# Changing a minibinder against a chytrid EF-hand protein

The target is an EF-hand domain-containing protein from Chytridiomycota incertae sedis.

Target sequence: MATRIAVEDLLKATNFTRAELETVSKAFADLDPVNDKVDRAHFRDLLADTFNIDSSLIMDRIFRCFDLDADNYISHDEFVRGMAVFLKGTPEERQRFCFRVYDLNGDKYIVREEMYQMLKNCLVKGTDEDEDGVKELVDLVLKKLDEDKDGKVNETDWATAIAKENLLQEAFGPCLPSKKAALAYLANQPII

Starting binder: QKKLTKEQEKERSEYLIPLIIALARILPEKYAKLLMKIAKRNRPKEYEEVKKMLKKEKAAKKSQ

A model of the two together, with the target as the first chain:
């Protein structure tokens, strides 16, 4: 049986109002937790069905960003903390979250191959006709992002780049909810 | 995985349009043209909206 952090401590640790925390806690219960924890499958269904995040790779990365103690389950505390960033994060919190999602190897770098696969999956439908073109675009994007010219994008490079052009924070695939979806979820209303 | 619904397709377009614009802004003109060629082939609805928005932006700057 999992032990929850006190409501008052979660309110201090997040930017949720009490009403928003109650809504998120109810949403947690709706994911059919076992021993007060939600498994990967139910969490992935939430991401796909409610937030239209349709990449299996991205969904698994988001799950790992929520699962702080890496036990392959999301506790109530992890869900509330993760949702605070995911739904209501500051610009700084959102760009850091996206970096953590795109850091596919977990080594605090986004590398060329990761950028290529994600950008290809975003832009190209069906065929590999534009494969070389996408590779050229990735090389140029990497060159723009890699401030210290070491062939990788670290967290500082990322933060600097997103500060200049914040629309790039999801450049390699949707990993945050739309504003509409986030507001609807916190208001416990259907997304339209 | 699941086939995208109408709402999911709309949300995908709403994501892609600003992404393509942002990439076009940061890339040298040769590569912005390459991006637009790929977008035209793969995402023609989004391509047309991006083209319209970039033309409008250019006209607004010129009138300043």

Every structure and binding outcome here comes from computational prediction, and none is measured.

## Round 1: Arg43His

Think of Arg43His as an upgrade to predicted binding. In the loop after binder helix 2, arginine hydrogen-bonds to the backbone of target Cys122 but puts its positive charge beside target Lys125. Histidine keeps that bond, still rests against Lys125, and adds packing and a backbone hydrogen bond with target Leu123, which binder Asn42 now touches too.

Less repulsion and a closer fit probably both help. This variant becomes the template, the best design so far, on which new changes are made and judged.

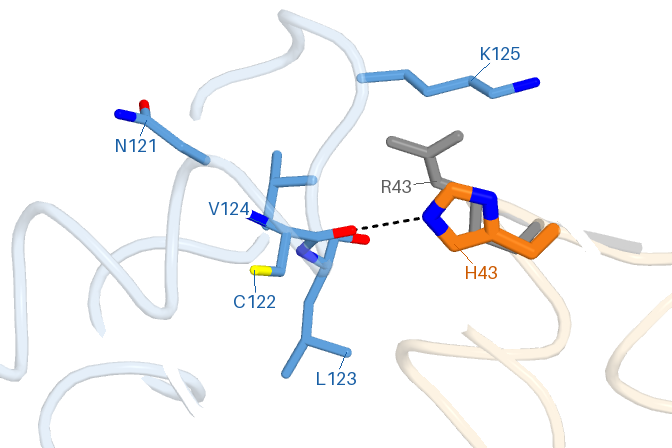
Arg43His, with the old side chain in gray, the new one in orange, and target Cys122, Leu123 and Lys125 among the residues in blue. In every panel, a dashed line is a polar contact in that particular model; some don't hold up in repeat predictions, and the text doesn't count them.

## Round 2: Asn42His

Following Asn42His, the complex shows essentially unchanged predicted binding. At the end of binder helix 2, either residue touches target Val124 and hydrogen-bonds to target Asp130 and the Lys125 backbone. Histidine gives up the contact with target Leu123, but preserving the polar links seems to be enough. The template keeps Asn42.

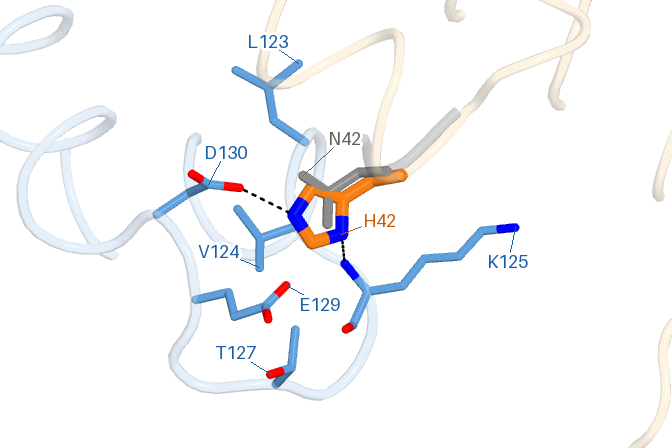
Asn42His beside target Leu123, Val124, Lys125 and Asp130.

## Round 3: Tyr15Phe/Leu34Phe/Arg41Asp

The mutant Tyr15Phe/Leu34Phe/Arg41Asp is predicted to be strongly affinity-reducing. On binder helix 1, Phe15 keeps the ring packing but lacks the hydroxyl that bonds to the backbone of target Glu170 and Gly173. On helix 2, Phe34 loses touch with target Glu136, while Asp41 replaces salt bridges to target Glu129 and Asp130 with a negative charge beside Asp130.

The charge reversal is a plausible culprit, though the changes cannot be separated here. None is kept.

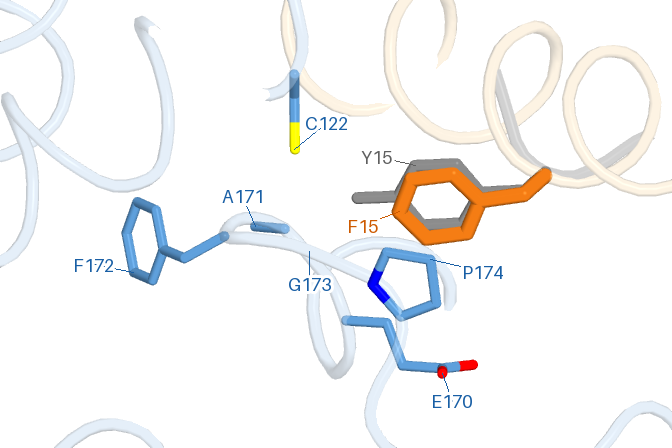
Tyr15Phe among target Cys122, Glu170, Gly173 and Pro174.

## Round 4: Arg12Met/Ala22Gly/Lys52Arg

Count Arg12Met/Ala22Gly/Lys52Arg as a step up in predicted binding. Binder Arg12, on helix 1, only grazes the target, and Met12 makes no lasting contact. Neither residue at position 52, on helix 3, does either. Gly22 gives up alanine's packing against target Glu165, Leu167 and Leu168. Elsewhere on helix 1, Leu16 gains target Cys122 and Pro18 loses target Leu167.

These contacts don't explain the gain. All three changes enter the template.

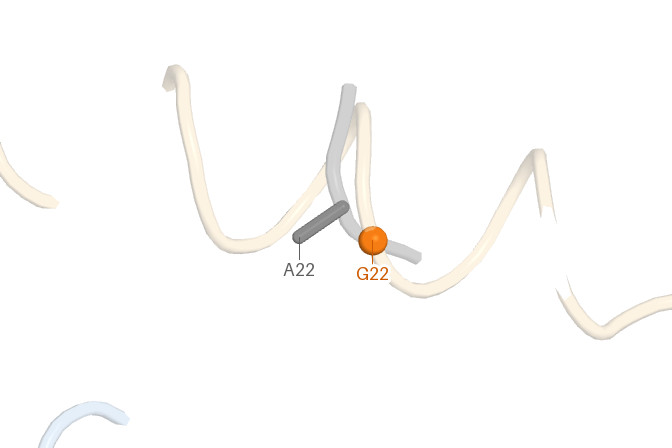
Ala22Gly, with the old binder laid onto the new pose and no target residue near enough to draw.

## Round 5: Asn42Ser

After Asn42Ser, the complex shows weaker predicted binding. Serine hydrogen-bonds to the backbone of target Leu123 and Lys125, but the bond to target Asp130 disappears. Asparagine and histidine both make that bond and fare alike, which suggests serine is too short to reach a useful partner. Asn42 stays.

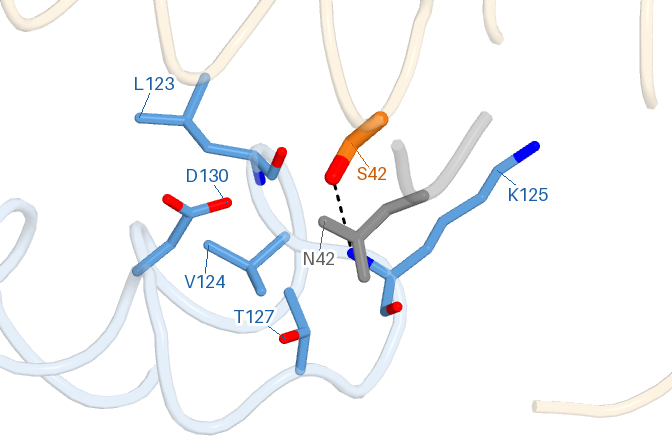
Asn42Ser with target Leu123, Val124, Lys125 and Asp130.

## Round 6: Leu19Gly/Leu27Glu/Pro28Arg

Leu19Gly/Leu27Glu/Pro28Arg classifies as a large loss of predicted affinity. The variant has no reliable placement on the target, so only the old contacts can guide us. Binder Leu19, on helix 1, lies against target Leu119, Cys122, Ala171 and Gly173, while Leu27 and Pro28 in the following loop cover target Leu140.

Removing one nonpolar side chain and putting charges over a leucine probably undermines hydrophobic packing. The template stands.

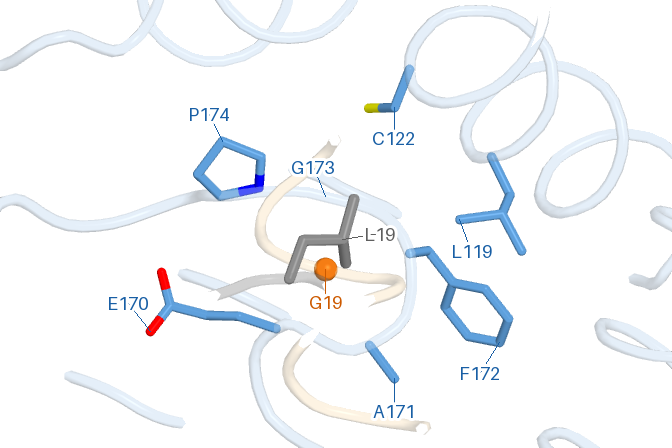
Leu19Gly, laid onto the earlier design's pose, near target Leu119, Cys122, Ala171 and Gly173.

## Round 7: Tyr15Leu

Think of Tyr15Leu as a major downgrade to predicted binding. In this template, the tyrosine lies against target Asp54, Ser55, Cys122 and Pro174. Leucine holds none of these contacts, and binder Ile26 also loses target Glu165. Hydrophobicity alone seems insufficient at position 15, where a side chain apparently needs more reach. Tyr15 is retained.

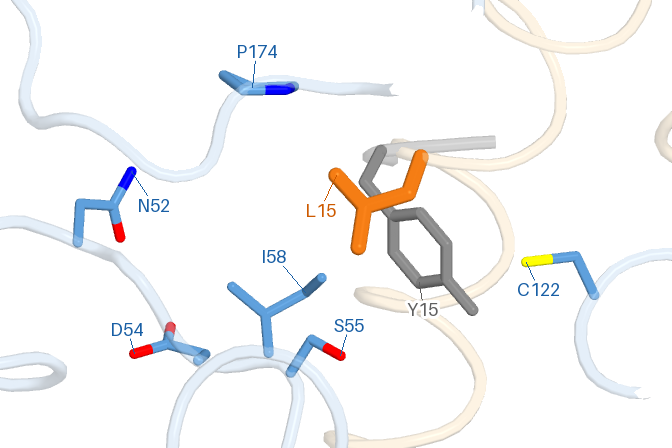
Tyr15Leu near target Asp54, Ser55, Cys122 and Pro174.

## Round 8: Ile20Thr

Following Ile20Thr, modelled binding is impaired. This helix 1 isoleucine only brushes target Leu123, and threonine has no stable contact. Binder Tyr15 gains a hydrogen bond to the backbone of target Ala171, so the contacts account poorly for the loss. Perhaps isoleucine supports the binder's own fold. The change is dropped.

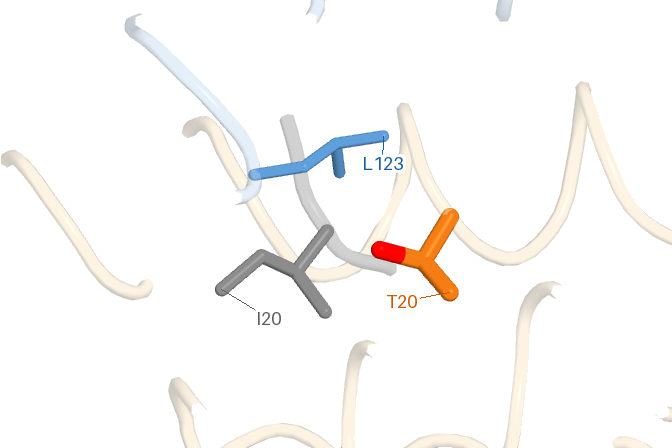
Ile20Thr next to target Leu123.

## Round 9: Ile26Asp

The prediction for Ile26Asp is sharply reduced affinity. At the end of binder helix 1, isoleucine nestles against target Glu165, Leu167 and Leu168. Aspartate keeps the backbone hydrogen bond to target Lys144, but of that packing only Leu168 remains. A carboxylate is probably costly to bury among leucines, especially near a glutamate. Ile26 stays.

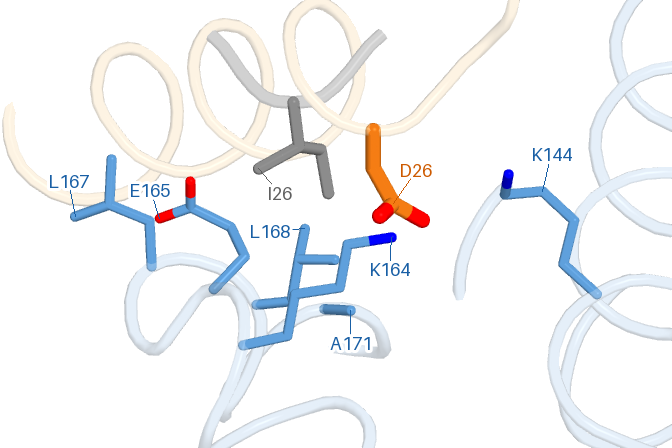
Ile26Asp among target Lys144, Glu165, Leu167 and Leu168.

## Round 10: Ile26Gln/Leu35Val/Ile38His/Asn42Phe

Read Ile26Gln/Leu35Val/Ile38His/Asn42Phe as a steep downgrade in predicted binding. No trustworthy complex emerges. Gln26 puts a polar group at the largely nonpolar site just described. On binder helix 2, Val35 shortens a residue touching target Leu137, His38 replaces one lying against target Asp130 and Gly133, and Phe42 cannot make asparagine's side-chain hydrogen bonds. Any of these could contribute, and none is carried forward.

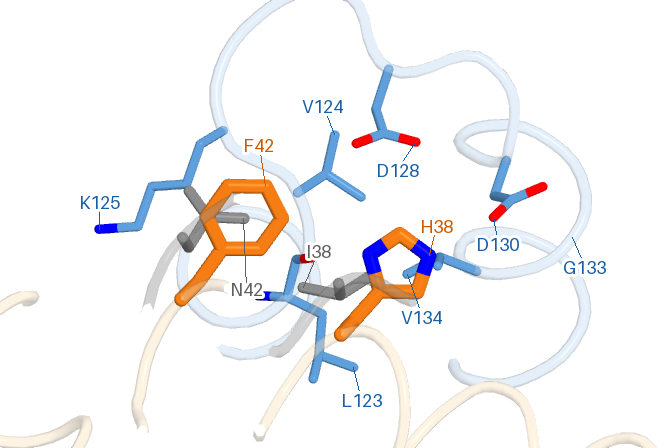
Ile38His and Asn42Phe with target Val124, Lys125, Asp130 and Gly133.

## Round 11: Glu11Asp/Tyr15Arg/Leu19Ala/Asn42His

With Glu11Asp/Tyr15Arg/Leu19Ala/Asn42His, the complex shows improved predicted binding. On binder helix 1, Asp11 hydrogen-bonds to target Asn52, where the template's glutamate has no steady partner. Arg15 keeps contact with target Pro174, forms a salt bridge with target Glu170, and bonds to the backbone of target Phe51 and Leu176. Its length and charged tip seem well suited to these acceptors.

Ala19 retains only target Ala171 from leucine's contacts, and His42 preserves those of asparagine. Binder Gln8 and Pro18 also regain target Asn52 and Leu167, respectively. Arg15 is an attractive explanation, but its effect is not isolated. All four changes join the template.

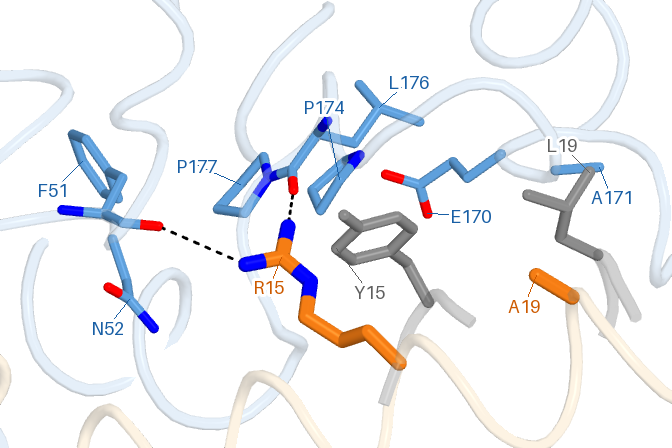
Tyr15Arg and Leu19Ala, with the old binder laid onto the new pose, near target Phe51, Glu170, Ala171, Pro174 and Leu176.

## Round 12: Arg15Glu/Ile26Met/Leu35Ala

The mutant Arg15Glu/Ile26Met/Leu35Ala is computed to be strongly affinity-reducing, and its position on the target is uncertain. In the template's arrangement, Glu15 would face the like charge of target Glu170 and could not donate arginine's hydrogen bonds. Met26 would reshape the packing against target Val141, Glu165 and Leu168, and Ala35 would probably fall short of target Leu123 and Leu137. The template is unchanged.

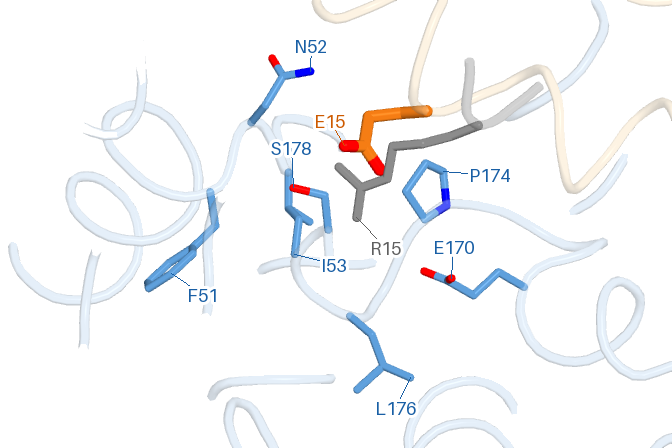
Arg15Glu with target Phe51, Glu170, Pro174 and Leu176.

## Round 13: Arg15Trp/Leu23Ile/Tyr31Phe/Arg41Tyr

Think of Arg15Trp/Leu23Ile/Tyr31Phe/Arg41Tyr as a downgrade to expected binding. Trp15 lies against target Cys122, Gly173 and Pro174, without arginine's salt bridge or hydrogen bonds. Tyr41 likewise trades a salt bridge with target Asp130 for packing against Glu129. Ile23, on helix 1, loses target Leu168, while Phe31, on helix 2, keeps target Leu140 and adds Glu136.

The new aromatic contacts apparently fail to repay what is lost, and the set is discarded.

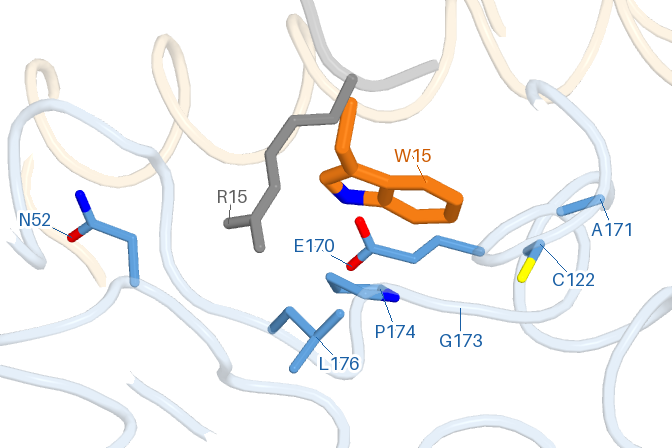
Arg15Trp beside target Cys122, Glu170, Gly173 and Pro174.

## Round 14: Gln8Met/Ile21Ala/Leu23Pro/Tyr31Arg

Following Gln8Met/Ile21Ala/Leu23Pro/Tyr31Arg, predicted binding weakens. Along binder helix 1, Met8 loses the hydrogen bond to target Asn52, Ala21 scarcely reaches target Leu167, and Pro23 loses target Leu168. Proline may also distort the helix. Arg31 still touches target Leu140, but binder Pro28 no longer does. Thinner coverage of the target's leucines is a reasonable reading, and none of the changes is kept.

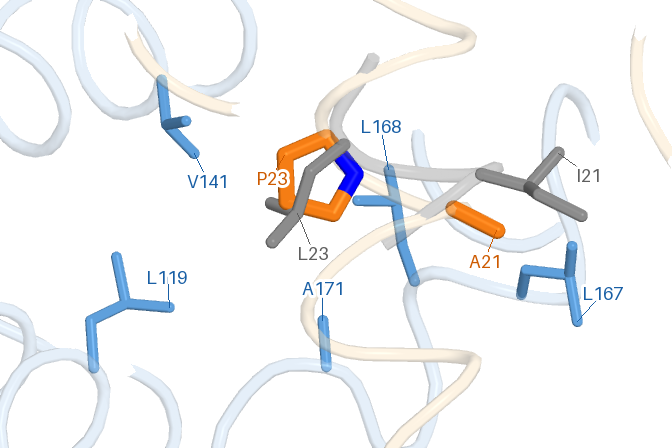
Leu23Pro and Ile21Ala near target Leu167, Leu168 and Ala171.

## Round 15: Gln8Tyr/Arg25Pro/Ile38Val/Arg41His

Gln8Tyr/Arg25Pro/Ile38Val/Arg41His classifies as a severe loss of predicted affinity, with no dependable bound structure. In the template, binder Arg25 and Arg41 form salt bridges with target Glu165 and Asp130, respectively. Removing those charges and putting another proline in helix 1 could explain the result. So could disturbing binder Gln8 at target Asn52, or binder Ile38 at target Gly133. The template stands.

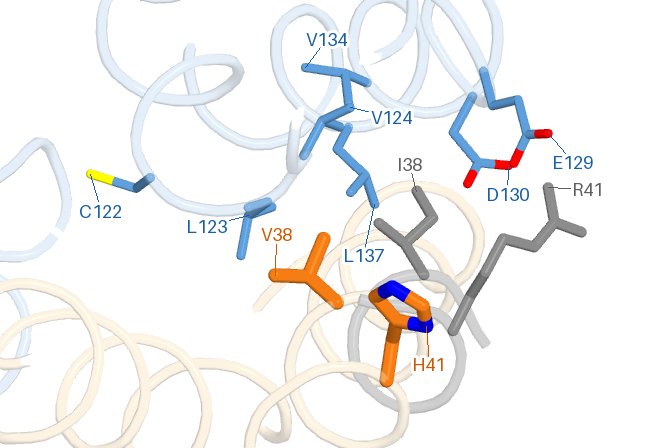
Ile38Val and Arg41His, laid onto the earlier design's pose, near target Val124, Glu129, Asp130 and Val134.

## Round 16: Met12Asn/Pro18Glu/Gly22Glu/His43Tyr

Treat Met12Asn/Pro18Glu/Gly22Glu/His43Tyr as a large downgrade in modelled binding. Asn12 touches target Asn52 as methionine now does, and Tyr43 reproduces histidine's contacts. The main differences lie around target Leu167: binder positions 18 and 21 lose it, while Glu22 and Leu23 move against it. Binder Ala19 also loses target Ala171.

The new glutamates may suit this nonpolar patch poorly, particularly with target Glu165 nearby. Nothing is carried forward.

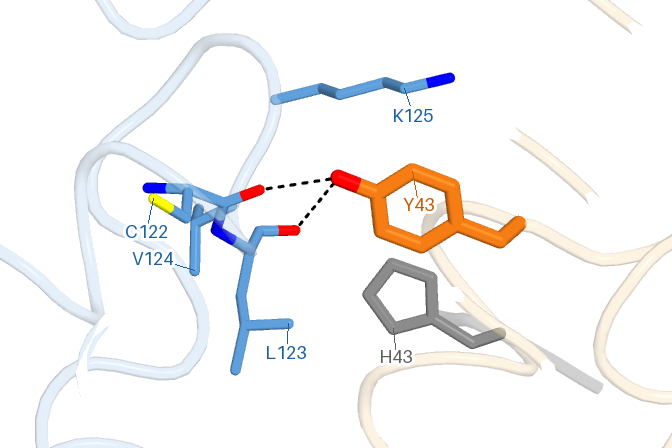
His43Tyr alongside target Cys122, Leu123, Val124 and Lys125.

## Round 17: Ala32Gln

After Ala32Gln, predicted binding is about the same. Neither side chain at this helix 2 position holds a target contact, which probably explains the tolerance. Binder Arg25 and Arg41 gain some packing against their salt-bridge partners, without evident benefit. The template keeps Ala32.

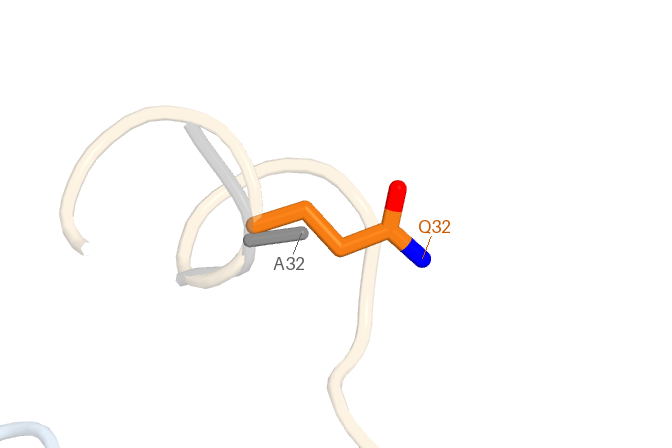
Ala32Gln, with no target residue close enough to show.

## Round 18: Pro18Ile/Ile20Thr/Ile26Lys/Ile38Met

The mutant Pro18Ile/Ile20Thr/Ile26Lys/Ile38Met is predicted to be strongly affinity-reducing, and it cannot be placed with confidence. Ile20Thr is already unfavorable alone, and Lys26 puts a charge where aspartate also fares badly. The other changes alter residues that touch target Leu167, Asp130 and Gly133, but their share is unknown. The template stays as it is.

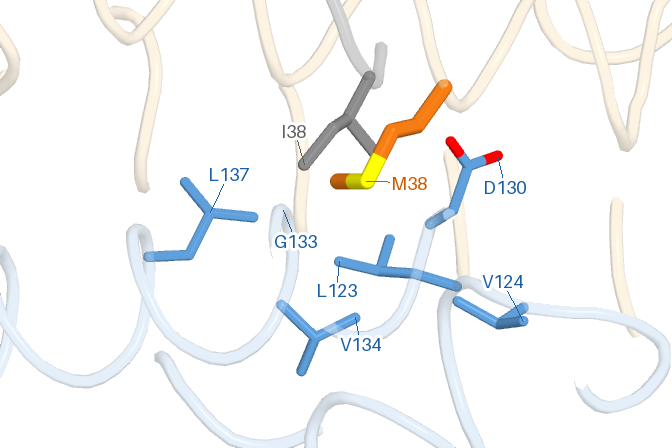
Ile38Met among target Leu123, Asp130, Gly133 and Leu137.

## The final design and what the predictions favor

The best design is the template from round 11. It carries Glu11Asp/Arg12Met/Tyr15Arg/Leu19Ala/Ala22Gly/Asn42His/Arg43His/Lys52Arg, has a confidently modelled interface, and is predicted to bind far better than the start.

Final binder: QKKLTKEQEKDMSERLIPAIIGLARILPEKYAKLLMKIAKRHHPKEYEEVKRMLKKEKAAKKSQ

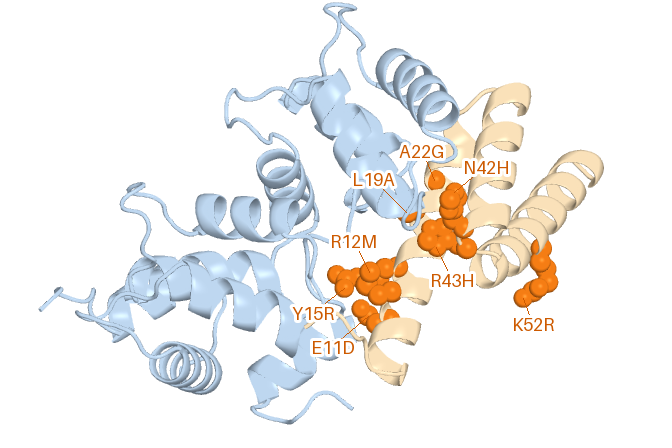
The final complex, with the target in pale blue, the binder in pale orange, and side chains that differ from the start as orange spheres.

The predictions favor a nonpolar center. Binder Pro18, Ile21, Leu23 and Ile26 cover the patch around target Leu167 and Leu168. Binder Leu27, Pro28 and Tyr31 cover target Leu140, and binder Leu34, Leu35 and Ile38 extend the packing across target Leu123, Gly133 and Leu137. Of these, only Ile26 is tested alone. Small residues are acceptable at positions 19 and 22, at least in the combinations kept, and isoleucine beats threonine at 20.

Around that center, the predictions favor matched polar groups. Position 15 does best with a long hydrogen-bond donor, tyrosine or, in the best design, arginine paired with target Glu170. Position 42 wants asparagine or histidine to link target Asp130 with the Lys125 backbone, and position 43 prefers histidine to arginine. Binder Gln8 and Asp11 engage target Asn52, while binder Arg25 and Arg41 pair with target Glu165 and Asp130.

The clearest things to avoid are aspartate at 26, leucine at 15 and serine at 42. The combined changes also argue, less directly, against charges over the target's leucines, acids facing its acids, and new prolines in helix 1.